Side-chain swaps in a nanobody directed at a bacterial DUF4145 protein

A cysteine set among aliphatic and polar side chains marks a largely helical site on the target, a bacterial DUF4145 domain-containing protein. The binder is a nanobody (VHH). All structures and outcomes are computed rather than measured, with each effect drawn from a comparison of predicted interfaces.

Target sequence: MYEGRPSGGVEFYRLLFESPEFCAELGQVTLASGQLEAELIRLLKRKSPTKAAEGQPLGKLIQLAEKHQALDSNVISCLNELCKQRNYLAHNIYSLFIELIEETRLERSNLLDSDVHTYIERAWQLKENLIHLAEVVRDA

Starting nanobody: QVQLQESGGGLVQPGGSLRLSCAASGTPISLLHMGWYRQAPGKERELVASISFRDTTYYAESVEGRFTISRDNVKNTLYLQMNSLKPEDTAMYYCRDDIYGSWGQGTQVTVSS

Computed backbone of the complex, before any changes:
Amino acid sequence: MYEGRPSGGVEFYRLLFESPEFCAELGQVTLASGQLEAELIRLLKRKSPTKAAEGQPLGKLIQLAEKHQALDSNVISCLNELCKQRNYLAHNIYSLFIELIEETRLERSNLLDSDVHTYIERAWQLKENLIHLAEVVRDA
Amino acid sequence: QVQLQESGGGLVQPGGSLRLSCAASGTPISLLHMGWYRQAPGKERELVASISFRDTTYYAESVEGRFTISRDNVKNTLYLQMNSLKPEDTAMYYCRDDIYGSWGQGTQVTVSS
């Protein structure tokens, strides 16, 4: 239960880690990212057969799709933005909150424990957008 | 990036109607999940309505049945049709895209007799 009290650093990370809702949405982000990666690999094999696409992380797959002009530039731009958001939620939250990396322009040092709801919404929205863009890539 | 510009706000009597428009440029809105938000003085910005890439809509309970969100992918424009307006609908209305997190400048809606 969140009361709007100040909560920062490792303590806020712990609130996210212990949130069943946040973790469920983040798990779905992982699955949706895999779906998008698979659609990018499938696209690249059709339009520019290359073994370089197999087993590559999302960011590299997007770069390959751009290099081979396999997708419209607006789609590439959206994919790059989602990749950044996924990297933040999946890889950077802990490091930011223990001050190993610079605060992002999206974060402030004076978080409240009620801000867990904001992160749940971010994860949910990212998952929805990843699924959408996977479908856009599938239909390309 | 996407740039958003709202229009269609104004002064209207209770029970009246307005149609808000949000012209988008830079990115086709068919790639975006879009929404309308509003902010009354002294209050937090709140979601009013949203539309997914599959045209699935959501409405805040306070506006359901009175407001309709829609989009025209050819004109690259998001709309909010607002009927049966009440004084409590008075607010600055903003459109937003949920990929880049871009906001428009807002358009004022004032419902007053």

Numbering runs sequentially along each chain, and residues belong to the binder unless marked as the target's. At the start, Leu31 in CDR1 and Ile99 and Tyr100 in CDR3 gather around target Cys78, while Phe53 and Arg54 in CDR2 meet target Glu135. Each variant is built from and compared with the best design so far, called the template.

(1) R54N is flagged for a large predicted affinity loss. Arg54 forms a salt bridge with target Glu135, whereas the asparagine variant cannot be placed reliably on the target. A shorter, neutral side chain probably lacks both the reach and the charge to pair with this acidic patch.

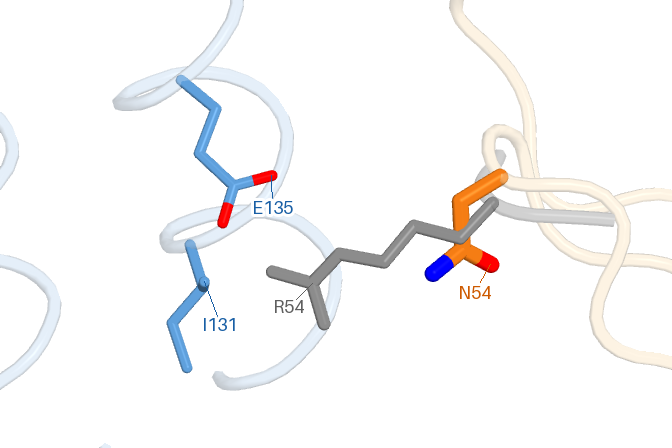
R54N overlaid on the template pose near target Ile131 and Glu135, with the old side chain gray, the new one orange and target residues blue. Only one of the repeated predictions is pictured each time, with dashes for its possible hydrogen bonds; only those that persist from model to model count as bonds in the text.

(2) For T27I, the computed effect is unfavorable for binding. Thr27 in CDR1 only grazes target Asn74 and Cys78, yet isoleucine leaves the pose uncertain. Such marginal contacts do not explain the loss.

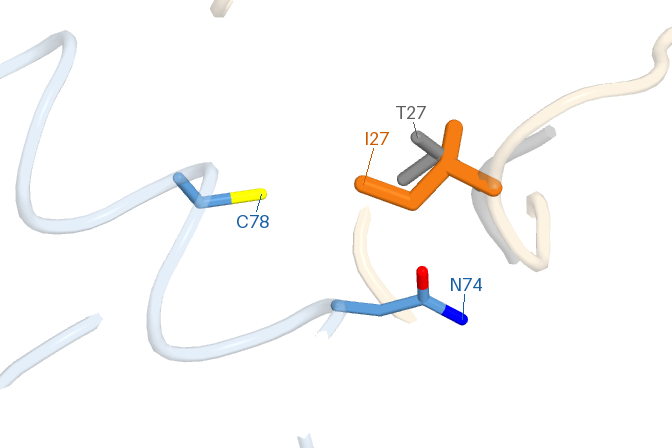
T27I beside target Asn74 and Cys78.

(3) Variant S30N/L31F is predicted to be strongly affinity-lowering. In the template, both backbones hydrogen-bond to target His132, and Leu31 nestles among target Asn74, Val75, Cys78 and Val136. The variant has no dependable pose. Phenylalanine may be too bulky for that niche, although the two swaps cannot be separated.

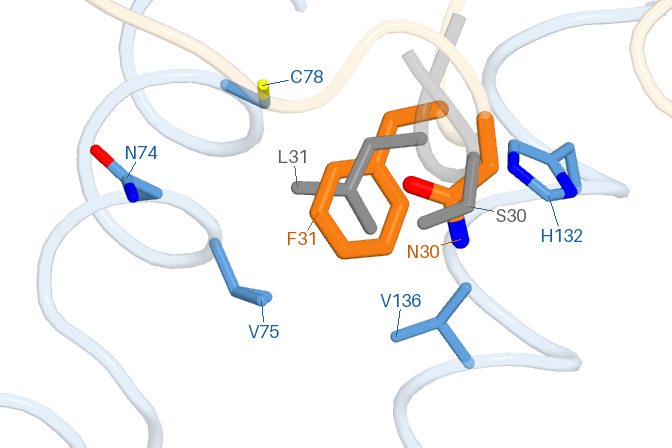
S30N/L31F with target Asn74, Val75, Cys78, His132 and Val136.

(4) F53G/G101Q is flagged for a large predicted affinity gain and becomes the template. Phe53 rests against target His132 and Glu135, while Gly53 merely brushes the histidine. In CDR3, Gln101 adds a faint contact with target Gln85. Elsewhere, His33 now meets target Trp124, and Arg54 forms a salt bridge with target Glu128. Removing the ring may let the loops settle more favorably, but neither swap is tested alone.

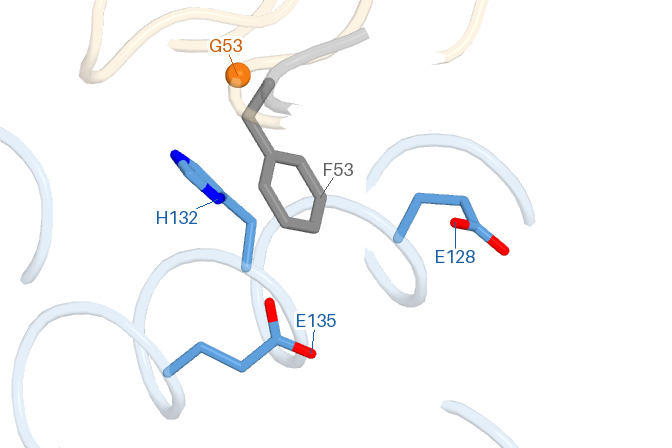
F53G with target Glu128, His132 and Glu135.

(5) For H33F, the modelled effect is favorable for binding, and the swap is carried forward. His33 in CDR1 leans on target Trp124, and phenylalanine extends that contact to target Gln125, Glu128 and Asn129. The Gly53 backbone also gains a hydrogen bond to target His132. The larger, nonpolar ring appears to cover this helix more fully in this template.

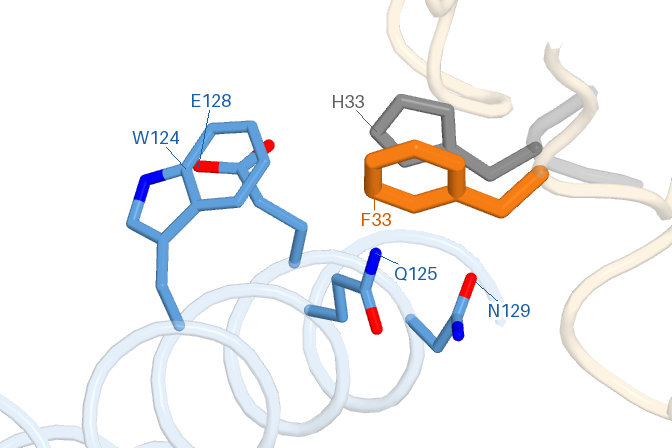
H33F with target Trp124, Gln125, Glu128 and Asn129.

(6) Variant I99W/Q101Y is predicted to lower affinity sharply. Ile99 fits among target Cys78, Glu81, Leu82 and Asn129 and makes a backbone hydrogen bond to target Gln85, which Gln101 only skims. With both aromatics present, no reliable complex emerges. Crowding by tryptophan is plausible, though the tyrosine may contribute.

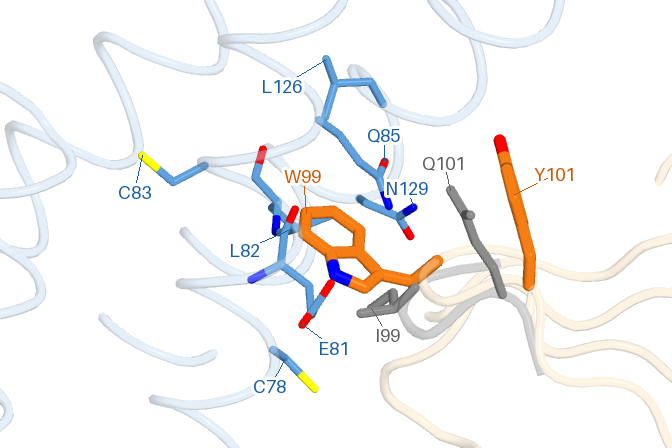
I99W/Q101Y overlaid on the template pose near target Cys78, Glu81, Leu82, Gln85 and Asn129.

(7) L31E is flagged for a large computed loss of affinity. Leucine's contacts with target Asn74, Val75, Cys78 and Val136 disappear, and the nanobody adopts another pose, with the Glu31 backbone bonded to target Gln125. The mostly nonpolar niche probably cannot compensate for burying a carboxylate.

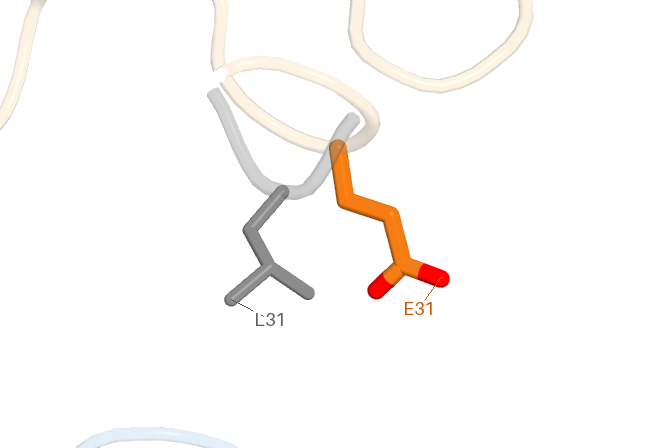
L31E, with the template overlaid on the variant's pose and no target residue close enough to draw.

(8) For S52P, the predicted effect is highly unfavorable for binding. Ser52 in CDR2 makes only glancing contact with target Glu128, yet the proline variant finds no convincing pose. Proline restricts the backbone and removes an amide hydrogen, so it may distort the loop carrying Gly53 and Arg54.

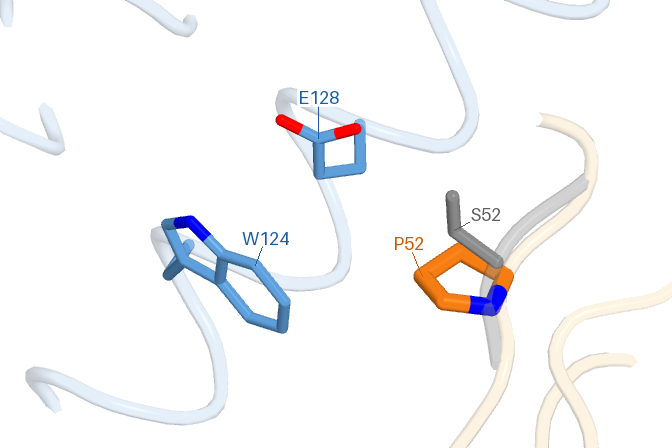
S52P overlaid on the template pose near target Trp124 and Glu128.

(9) Variant I99P is modelled as strongly affinity-lowering. Isoleucine's packing around target Cys78 and Leu82 is lost, along with its backbone bond to target Gln85. The nanobody repositions, leaving Pro99 against target Tyr88. Proline likely supplies neither the side-chain shape nor the backbone geometry that the original arrangement needs.

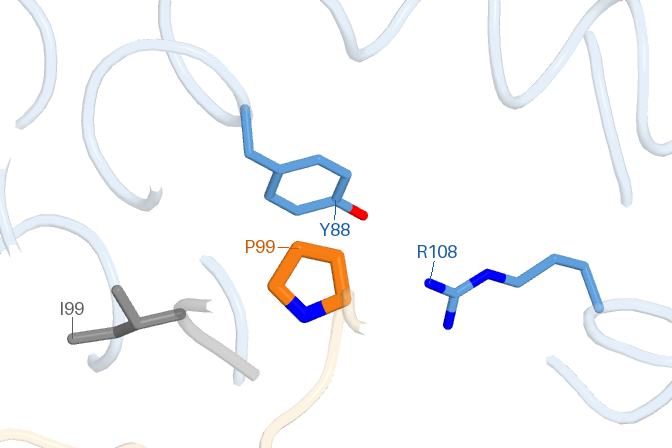
I99P near target Tyr88 and Arg108, with the template overlaid on the variant's pose.

(10) F33L is flagged for a steep drop in predicted affinity. Phe33 spans target Trp124, Gln125, Glu128 and Asn129, while leucine yields no trustworthy placement. Hydrophobicity alone seems insufficient here, and a flat ring may suit the helix surface better than a branched chain.

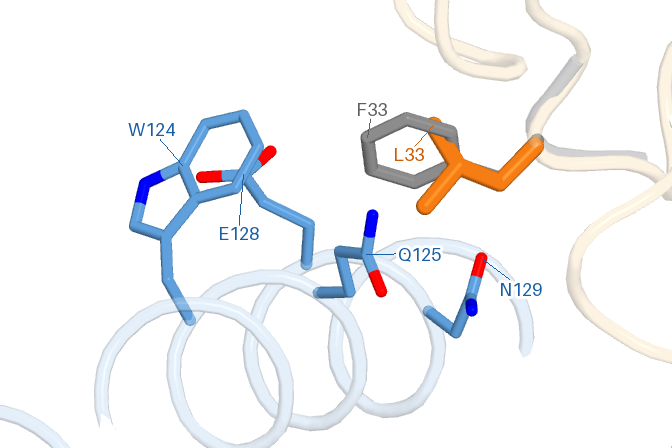
F33L overlaid on the template pose near target Trp124, Gln125, Glu128 and Asn129.

(11) For D98S, the computed effect is favorable for binding, and the swap joins the template. At this CDR3 position, both residues touch target Gln125, hydrogen-bond to target Asn129 and bond through the backbone to target Gln85. The differences lie elsewhere: framework Tyr37 gains hydrogen bonds to target Glu121 and Gln125, while Ser30 loses its backbone bond to target His132. A small, neutral residue may ease the approach to this glutamate-rich helix.

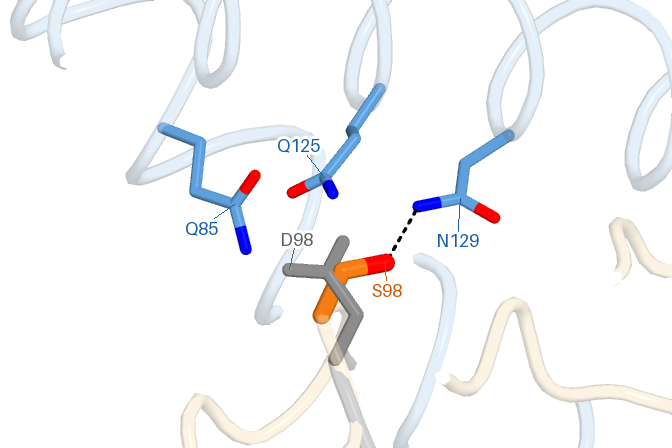
D98S with target Gln85, Gln125 and Asn129.

(12) Variant S98D/I99K is expected to be strongly affinity-lowering. The template pair bonds to target Gln85 and Asn129 and covers target Cys78 and Leu82, but the variant's placement is unresolved. Restoring aspartate undoes the preceding gain, and lysine probably adds a penalty by bringing charge to a partly nonpolar surface.

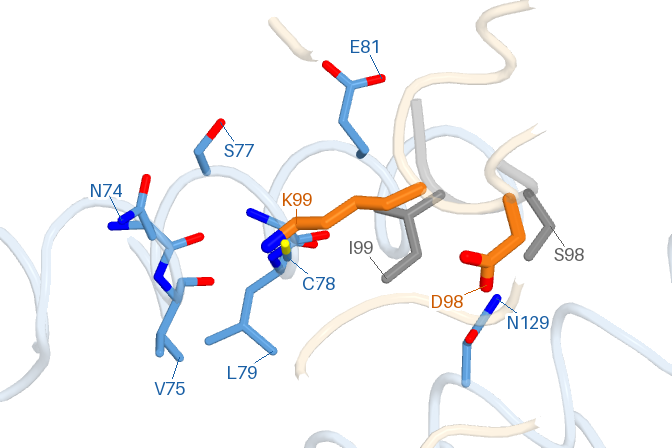
S98D/I99K overlaid on the template pose, with target residues including Cys78, Glu81 and Asn129.

(13) P28L/G53K is flagged for a large predicted affinity loss. Leu28 in CDR1 keeps proline's contact with target Asn74. Lys53 exchanges glycine's backbone bond to target His132 for packing against target His132 and Val136, plus a salt bridge to target Asp139. Tyr100 gains a bond to the backbone of target Cys78, but Phe33 loses target Asn129 and Tyr37 loses target Glu121. The new contacts may come at the expense of the overall fit, although neither swap can be singled out.

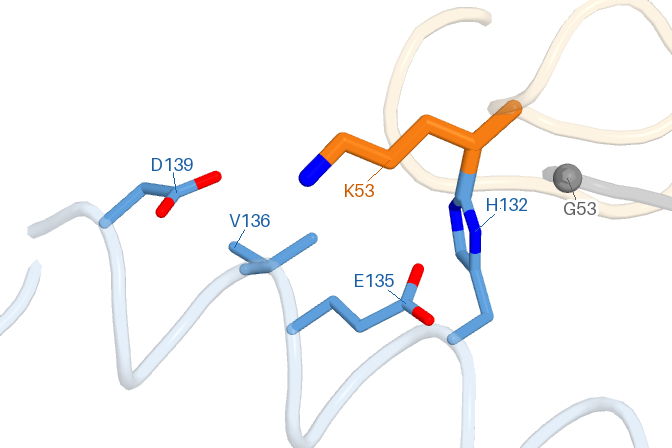
G53K with target His132, Glu135, Val136 and Asp139.

(14) For S30G, the modelled effect is roughly neutral for binding, and the template keeps serine. Either residue lies only at the fringe of target His132, which suggests that the serine side chain contributes little here.

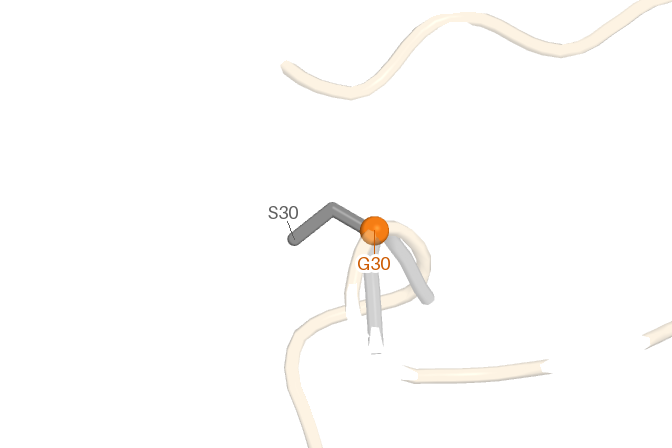
S30G, with no target residue close enough to draw.

(15) Variant L31G is predicted to weaken binding greatly. Glycine removes the side chain lodged among target Asn74, Val75, Cys78 and Val136, and no well-defined pose remains. Together with the earlier swaps at this position, the result suggests a need for a medium-sized nonpolar group.

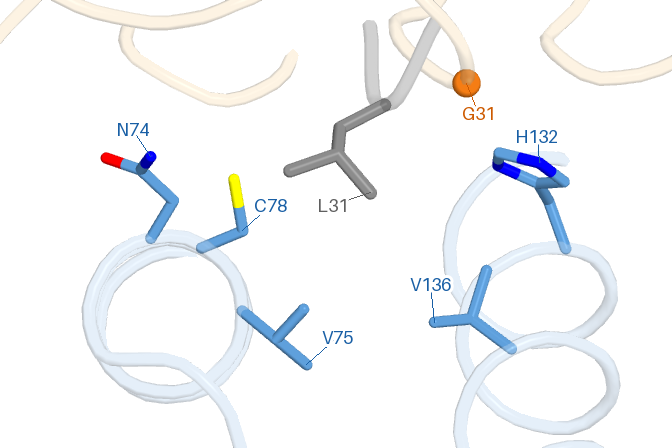
L31G overlaid on the template pose near target Asn74, Val75, Cys78, His132 and Val136.

(16) F33H is flagged as making little difference to predicted affinity, and phenylalanine stays. Histidine retains target Trp124 and Gln125 while giving up target Glu128 and Asn129. Phenylalanine's earlier advantage thus seems to depend on context, possibly on residue 98. Both tolerated residues have a flat aromatic ring, which leucine lacks.

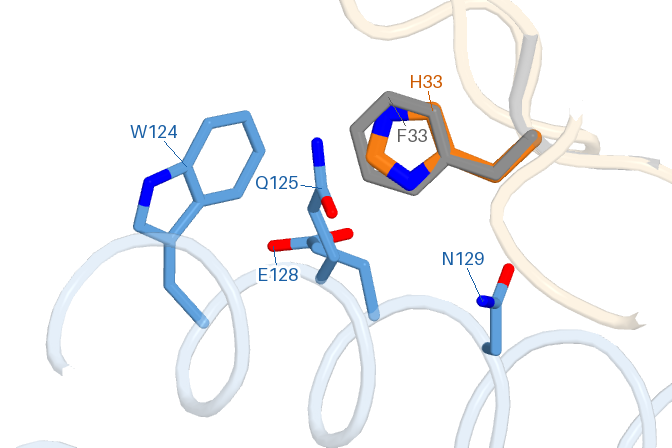
F33H with target Trp124, Gln125, Glu128 and Asn129.

(17) For Y100V, the computed effect is unfavorable for binding. Tyr100 hydrogen-bonds to target Ser77 and lies across target Ser77, Cys78 and Glu81, whereas valine scarcely reaches the glutamate. Ser30 regains its bond to target His132, but Gly53 loses its own, Arg96 loses its bond to target Gln125, and Ile99 no longer rests on target Glu81. Valine, short and without a hydroxyl, probably cannot secure this edge of the site.

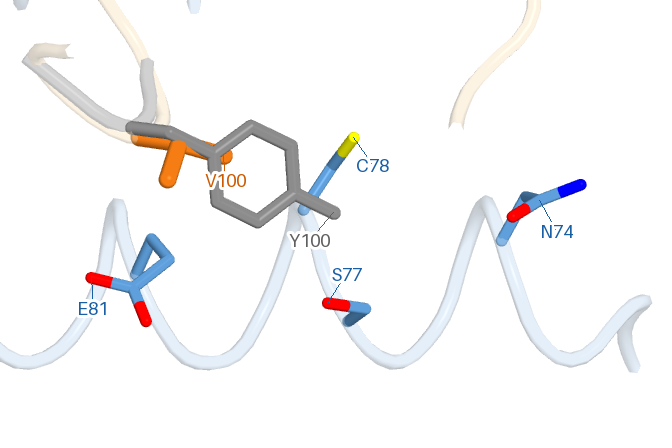
Y100V with target Asn74, Ser77, Cys78 and Glu81.

The best design overall is variant 11, which carries H33F/F53G/D98S/G101Q. Its interface is modelled with confidence, and its predicted binding is far better than that of the starting nanobody.

Final nanobody: QVQLQESGGGLVQPGGSLRLSCAASGTPISLLFMGWYRQAPGKERELVASISGRDTTYYAESVEGRFTISRDNVKNTLYLQMNSLKPEDTAMYYCRDSIYQSWGQGTQVTVSS

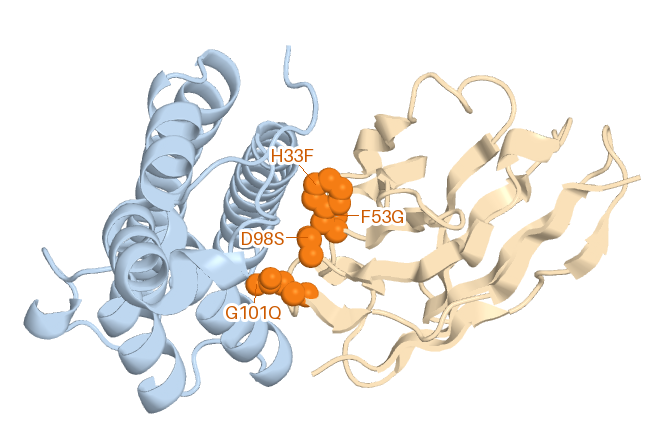
The final complex, with the target pale blue, the binder pale orange and the side chains that differ from the start as orange spheres.

The predictions favor a binder that surrounds target Cys78 with medium-sized aliphatic side chains at positions 31 and 99, and with a tyrosine at 100 that also reaches target Ser77. Along the helix bearing target Trp124, they favor an aromatic ring at 33, a small neutral hydrogen-bonding residue at 98, and arginine at 54 to pair with a target glutamate. Framework Tyr37 and Leu47, with Tyr58 in CDR2, extend the interface over target Glu121 and Trp124, though none is varied. Glycine appears to suit position 53, on evidence from paired swaps only, and position 30 tolerates losing its side chain.

The same predictions argue against charge or truncation at 31, leucine at 33, valine at 100, isoleucine at 27, and proline at 52 or 99. With less certainty, they also disfavor bulky residues at 31, 53 and 99, and lysine at 99.